Minibinder design against a Ciona intestinalis MD-2-related protein

A phenylalanine on one of the target's β-strands sits amid the helices of the starting binder, with the rest of the site spread over nearby strands and loops. The target is an MD-2-related lipid-recognition domain-containing protein from Ciona intestinalis, and the binder is an 83-residue helical minibinder. All structures and binding changes here are computed, not measured in the lab.

Target sequence: MKIFFILLLVINPIYTRSPMPKSLVVVDCEPRSRLSISVSPDPLVYKKPFEITVKAWAIFKYKEAWGKFDIWWGKGPGNTTRLFSGQGSLCGKTGYKCNGRIGAFLFINQKEVATQIPFPGFYNASFSVYSNNGRRLLCGRLQVPVIEKP

Starting binder: MSLREFFRGFRPDPDDEKNLAKFFKKYPPSVEDVLRFVRAFVKNGLPEFAEVILEVYIKVQGSDDEEAQEALRKVREIIRRSR

Structure prediction before any mutation:
């Protein structure tokens, strides 16, 4: 019985977190990529601009990259509704050639000028990217609070 | 690479329409909320998702909403030009 509860904590970290994180939480489920995501301000503020930085590293060569994501929203972490999911080619099959080299796979440092975060609340996001040989390039799970005012 | 470049090949899953319809029933948006959604997706290179949002909104709530209808026409033109 006690071992089962411990396994739930390991397998489902989102279920064991506080009812409302106050800032961005990033779970890097492909640690070899050294995924790093930060936002400013953190937490994000509804209808306000923000800056996002994303870094990830490839540790193997690849010719294609395919991604998937899912997004949920709710008023709290335990009360979320699925909004969107999608998938597609990042490169290789879309006519855009992959860099394909070991090294900087993803290096985004972008100020978002859109003030159009659609709803304040709690976003859950998951995403993954796979190469042409099925190896995982990227994996992340995010908990993203968006507040109405600082 | 920009976020737009990262997402340019992504397409909505077939279930998104159904999931959004359930969401809009539970949390009815204003047209302003919908348009913020739409602008965010278009800016980030995901106009096909914006199309789904607008189609569902119009179907469920805003069949007579001229702003939503105009936004849908604009999004469809963006999609057409990108193909």
């Amino acid at each position: 019985m006690k071992i089962f509860f411990i396994l739930l904590l390991v397998i489902n970290p989102i279920y064991t977190r506080s009812p409302m994180p106050k800032s961005l939480v990033v779970v890097d489920c492909e640690p070899r990529s050294r995924l790093s995501i930060s936002v400013s301000p953190d937490p994000l503020v509804y209808k306000k601009p923000f800056e996002i930085t994303v870094k990830a590293w490839a540790i193997f060569k690849y010719k294609e990259a395919w991604g998937k994501f899912d997004i949920w929203w709710g008023k709290g972490p335990g009360n979320t509704t699925r909004l969107f999911s999608g998938q597609g080619s990042l490169c290789g099959k879309t006519g855009y050639k992959c860099n394909g080299r070991i090294g900087a796979f993803l290096f985004i440092n972008q100020k978002e000028v859109a003030t159009q975060i659609p709803f304040p609340g709690f976003y859950n996001a998951s995403f993954s990217v796979y190469s042409n040989n099925g190896r995982r390039l990227l994996c992340g799970r995010l908990q993203v609070p968006v507040i109405e005012k600082p | 690479m920009s976020l737009r470049e990262f997402f340019r090949g992504f397409r909505p899953d077939p279930d998104d329409e159904k999931n959004l319809a359930k969401f809009f029933k539970k949390y009815p948006p204003s047209v302003e909320d919908v348009l913020r959604f739409v602008r965010a997706f278009v800016k980030n290179g995901l106009p096909e998702f914006a199309e789904v949002i607008l189609e569902v909104y119009i179907k469920v709530q805003g069949s007579d909403d001229e702003e939503a209808q105009e936004a849908l026409r604009k999004v469809r033109e963006i999609i057409r030009r990108s193909r």

Every edit is in the binder, and each design is built from and compared with the best design so far.

A40G removes the methyl group from a helix 3 alanine that grazes target Q116. A first computed look suggests that it helps binding, and this becomes the best design so far. G40 has no lasting contact, but binder M1 gains a backbone hydrogen bond with target F107 and binder N19 meets target R82, while some packing is lost elsewhere. The smaller residue may let the binder settle differently.

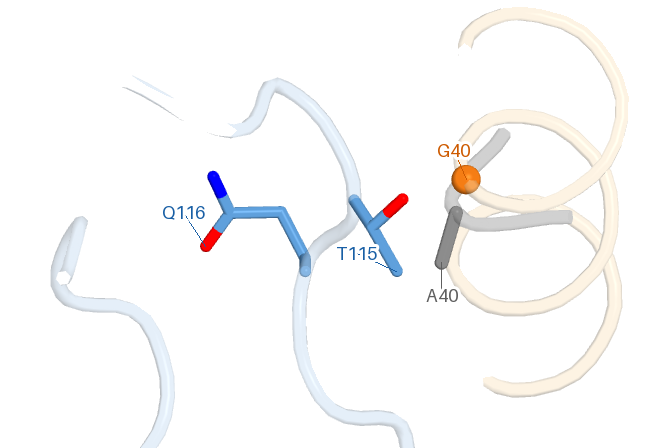
A40G near target T115 and Q116, with the old side chain gray, the new one orange and target residues blue. Throughout, dashed lines are the polar contacts of just the one model drawn; the description keeps to bonds found in a majority of the models.

F37M replaces a helix 3 ring that rests on target F84 and P118. It probably makes no difference to predicted binding and is not kept. Methionine holds P118 but loses F84, which binder L20 and I53 now touch, perhaps in compensation.

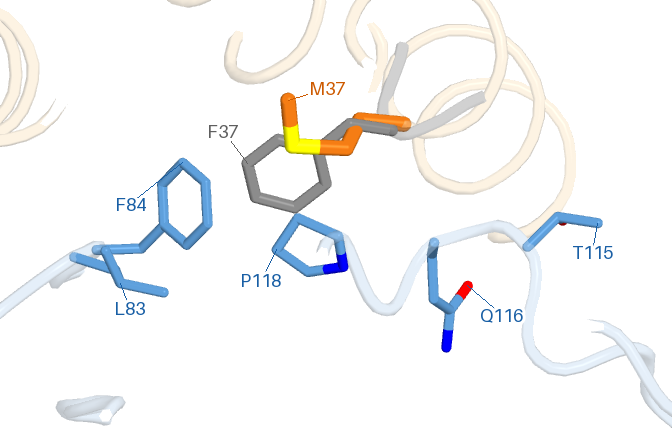
F37M with target F84, Q116 and P118.

G40R puts a long, charged side chain where glycine has no lasting contact. Per the model, it probably lowers affinity sharply, and it is dropped. Arginine only brushes target T115 and Q116, and binder D16 loses a hydrogen bond to target S85. With glycine also outperforming alanine, there seems to be little room here.

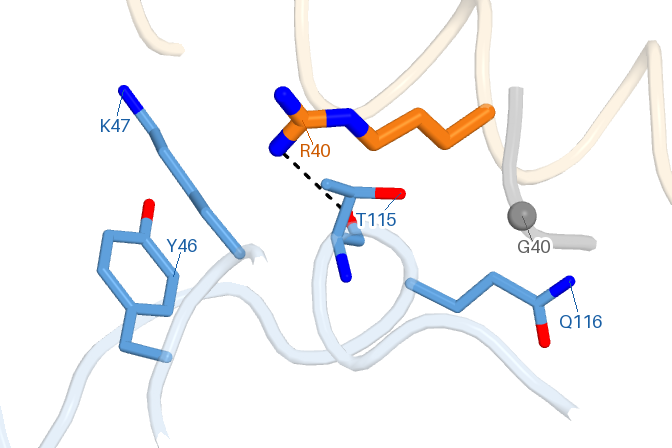
G40R with target K47, T115 and Q116.

L3I/F7Y/F10L/P29E changes binder L3, on target I108 and Q110; F7, on target F69; F10, against target G67, F69, Q87, G88 and L90; and P29, on target F119. The predicted effect on binding is strongly negative, and the set is discarded. The binder can no longer be placed reliably. Several nonpolar contacts are disturbed at once, so no single edit can be blamed.

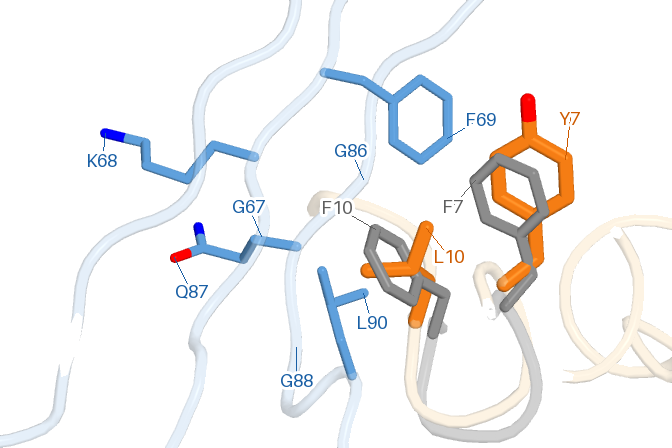
F10L and F7Y with target G67, F69, G88 and L90.

D16V replaces a helix 2 aspartate that lies against target F84 and S85 and hydrogen-bonds to the latter. It is expected to leave affinity intact and is not adopted. Valine keeps the packing without the hydrogen bonds. New polar links, from binder D15 to target R82 and binder N44 to target Q110, may make up the difference.

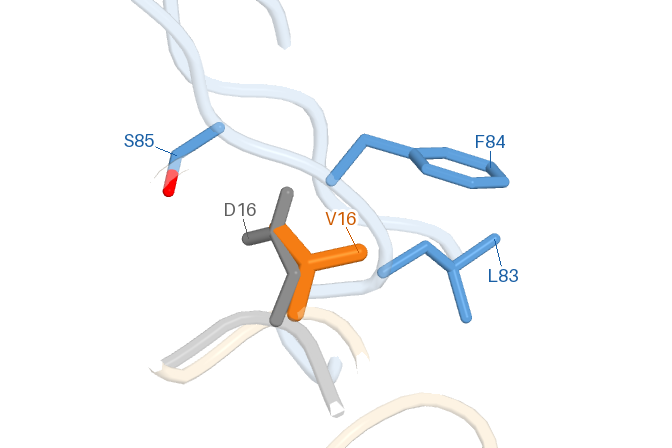
D16V with target L83, F84 and S85.

L3N swaps in a polar amide for the helix 1 leucine that lies on target I108 and Q110, its backbone hydrogen-bonded to Q110. On a quick modelled pass it seems to hurt binding badly, and leucine stays. Asparagine finds no stable partner and the binder shifts, with M1 losing target F107 and F6 losing target L106 and I108. The leucine likely anchors this end of the binder on a hydrophobic strand.

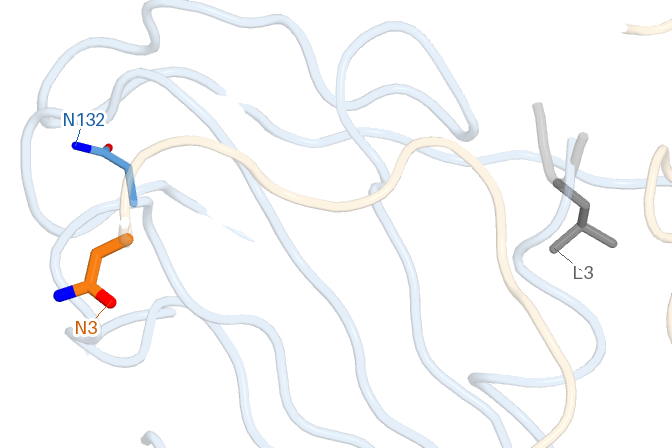
L3N with target N132, the old binder laid onto the new pose.

G9Q/D13S/L20I/R36Q alters binder G9, which skims the target around S89; D13, hydrogen-bonded to target S85 and Q87; L20, on target L83; and R36, hydrogen-bonded to target Y46. The combination probably impairs predicted binding severely and is not kept. No trustworthy arrangement of the complex emerges. Shortening the reach of two hydrogen-bonding side chains could contribute, but the edits cannot be separated.

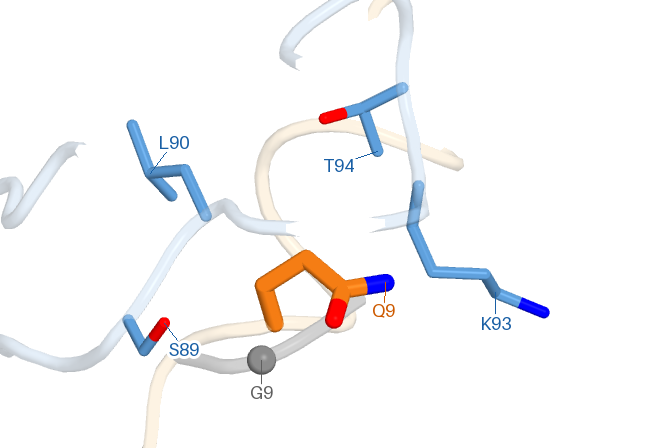
G9Q with target S89, L90, K93 and T94.

F10H/F23H replaces binder F10, on the patch around target F69 and L90, and F23, on target W73, T81, L83 and F119. Per the model, the pair probably lowers affinity a great deal, and both phenylalanines stay. The binder's position is again uncertain. Histidine is smaller and more polar, which plausibly suits one or both of these greasy patches poorly.

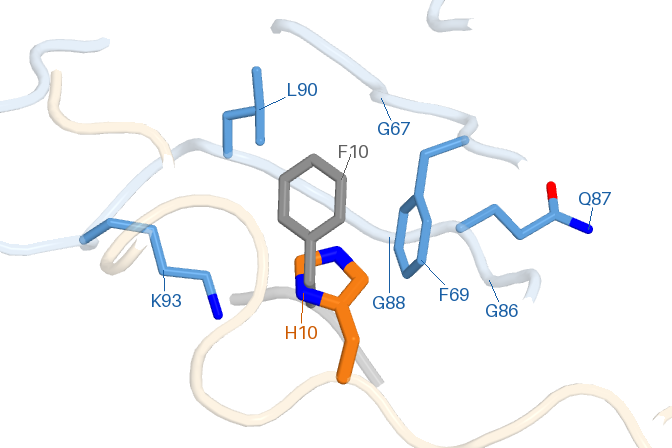
F10H with target G67, F69, G88 and L90.

K25R/D33T changes binder K25, which has no regular target contact, and D33, which lightly touches target Y46, P118 and F119. The predicted effect on binding is positive, making this the best design so far. R25 also stays clear of the target, while T33 settles onto P118 and F119. A neutral side chain with a methyl group should suit those rings better than a carboxylate, though neither edit is tested alone.

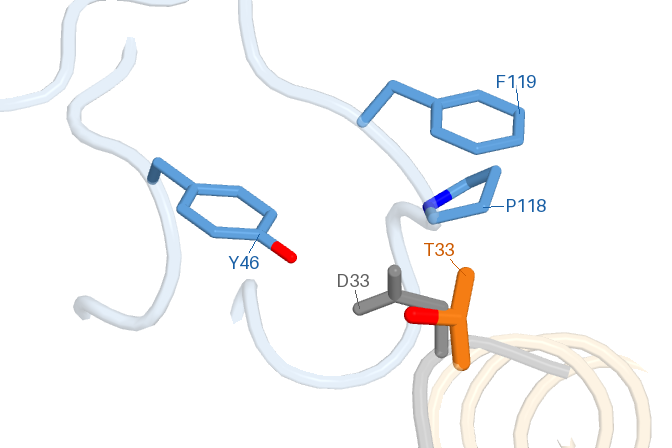
D33T with target Y46, P118 and F119.

F10L/D13G shrinks binder F10, on its patch around target F69, and strips the side chain from D13, which now forms a salt bridge with target K68 as well as hydrogen bonds to S85 and Q87. The pair is expected to lower affinity greatly and is dropped. Leucine keeps most of the ring's partners but misses target G67, glycine keeps only the backbone bond to S85, and binder F7 leaves target F69. Either edit could loosen the loop.

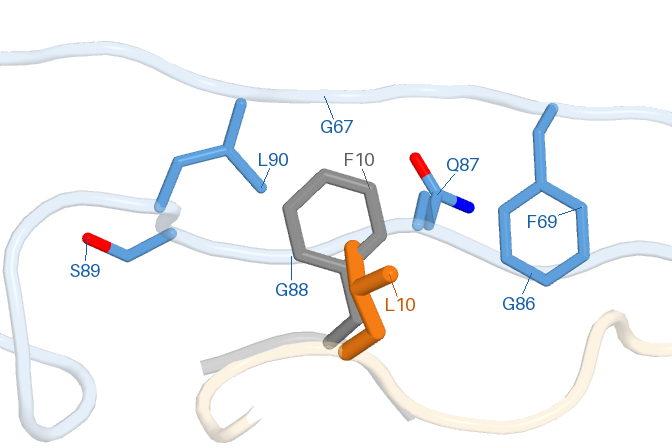
F10L with target G67, F69, Q87 and L90.

D13S/R36F replaces that same aspartate along with binder R36, which hydrogen-bonds to target Y46 and the backbone of T115 and P118, close to the like charge of K47. At first look it seems to hurt predicted binding, and it is not kept. Serine retains target S85 but loses K68 and Q87. Phenylalanine rests on K47 and T115 but cannot supply arginine's hydrogen bonds. The lost polar contacts probably outweigh any relief from charge repulsion.

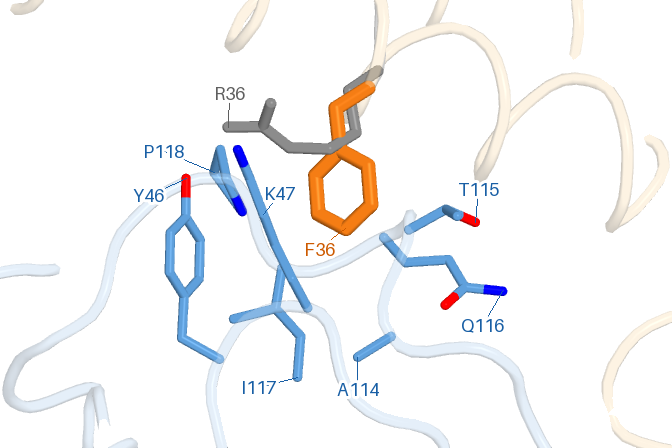
R36F with target Y46, K47, T115 and P118.

F10Q, on its own, replaces the ring lying against target G67, F69, Q87, G88 and L90. In the prediction it probably impairs binding drastically, so F10 stays. No dependable binding position is found. Target glycines leave flat backbone exposed, which a broad ring likely covers better than a flexible amide. This single edit also suggests that losing F10 contributes in the earlier combinations.

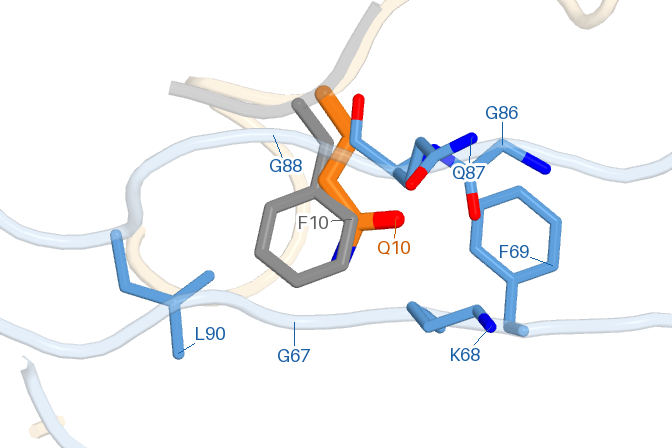
F10Q with target G67, F69, G88 and L90.

R8K exchanges one positive residue for another in helix 1, where arginine just reaches target G92. Per the model, it probably does not alter affinity, and it is not carried forward. Lysine lies against G92, an edge contact that apparently adds little.

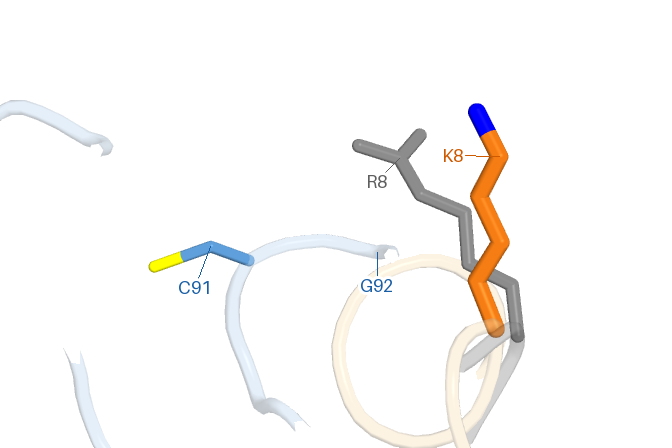
R8K with target C91 and G92.

F7V removes a helix 1 ring that leans on target F69. The predicted effect on binding is neutral, and the best design so far is unchanged. Valine makes no lasting contact. Binder F10 and F49 may already cover F69 well enough.

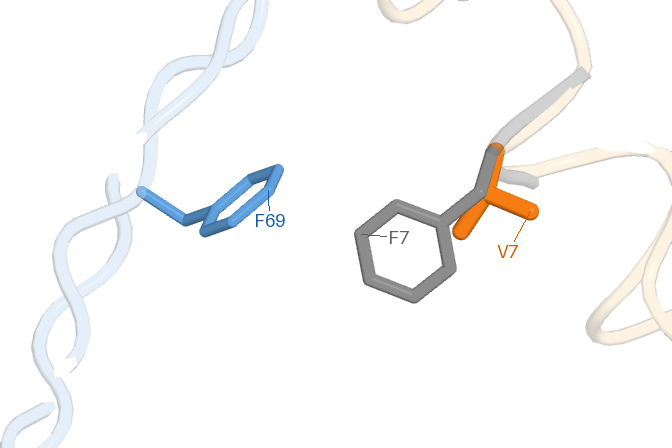
F7V with target F69.

S2T/G9N/D13E/F37M changes binder S2, which grazes target I108; G9, which skims target Q87 to S89; D13, bonded to target K68, S85 and Q87; and F37, on target F84 and P118. The set is expected to raise affinity and becomes the best design so far. T2 remains marginal, while N9 lies on target S89 and hydrogen-bonds to its backbone. E13 loses the K68 salt bridge but keeps the backbone bond to S85 and a hydrogen bond to Q87. M37 touches target F84, Q116 and P118. The added grip on S89 is a plausible cause, especially as F37M alone was neutral earlier, but it is not isolated.

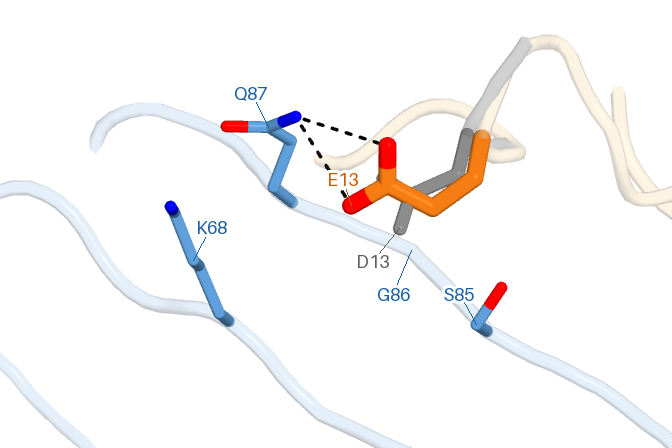
D13E with target K68, S85, G86 and Q87.

D15M/F23I changes binder D15, which brushes target S85, and F23, which spans target W73, T81, L83, P118 and F119. A quick computed check suggests that it hurts binding greatly, and it is dropped. Methionine only grazes target R82, and isoleucine keeps the ring's partners except P118. A branched side chain may fill this broad patch less well, although the contact changes are modest for so large a fall and D15M may share the blame.

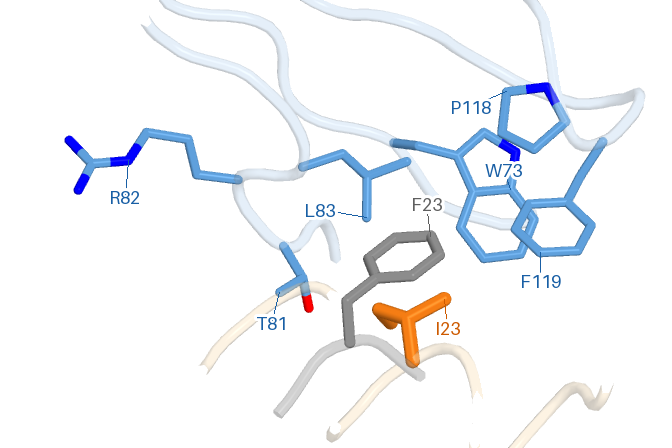
F23I with target W73, L83, P118 and F119.

P28V replaces a loop proline in slight contact with target F119. It probably makes no difference to predicted binding and is not adopted. Valine has no regular target partner, as fits a position on the rim.

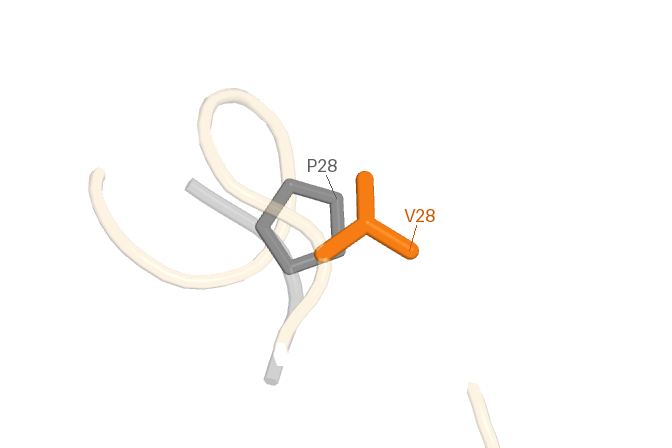
P28V, with no target residue near enough to be drawn.

The best design overall carries S2T/G9N/D13E/K25R/D33T/F37M/A40G. It is predicted to bind far better than the start, with a confidently modelled interface.

Final binder: MTLREFFRNFRPEPDDEKNLAKFFRKYPPSVETVLRMVRGFVKNGLPEFAEVILEVYIKVQGSDDEEAQEALRKVREIIRRSR

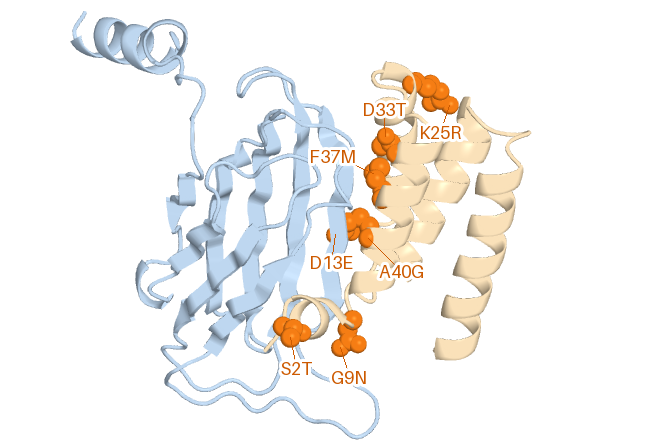
The final complex, with the target pale blue, the binder pale orange and side chains that differ from the start as orange spheres.

Against this target, the predictions favor hydrophobic anchors around a loop that pairs its backbone with the target strand at S85 and Q87. The clearest anchors are binder L3, on target I108 and Q110, and binder F10, across target G67, F69, G88 and L90. Binder F23, by target W73 and F119, also looks best left aromatic, though it is only changed alongside other edits. Target F84 stays covered by binder M37, F41 and I53, and either methionine or phenylalanine serves at 37.

Evidence from combined edits favors, in the binder, asparagine at 9, an acidic side chain reaching target Q87 from 13, threonine at 33 and arginine at 36 for target Y46 and the nearby backbone. Position 40 does best as glycine, while 7, 8, 16 and 28 tolerate the changes tried. The predictions argue against polar or smaller replacements for the anchors, trimming the hydrogen-bonding side chains at 13 and 36, and bulk at 40.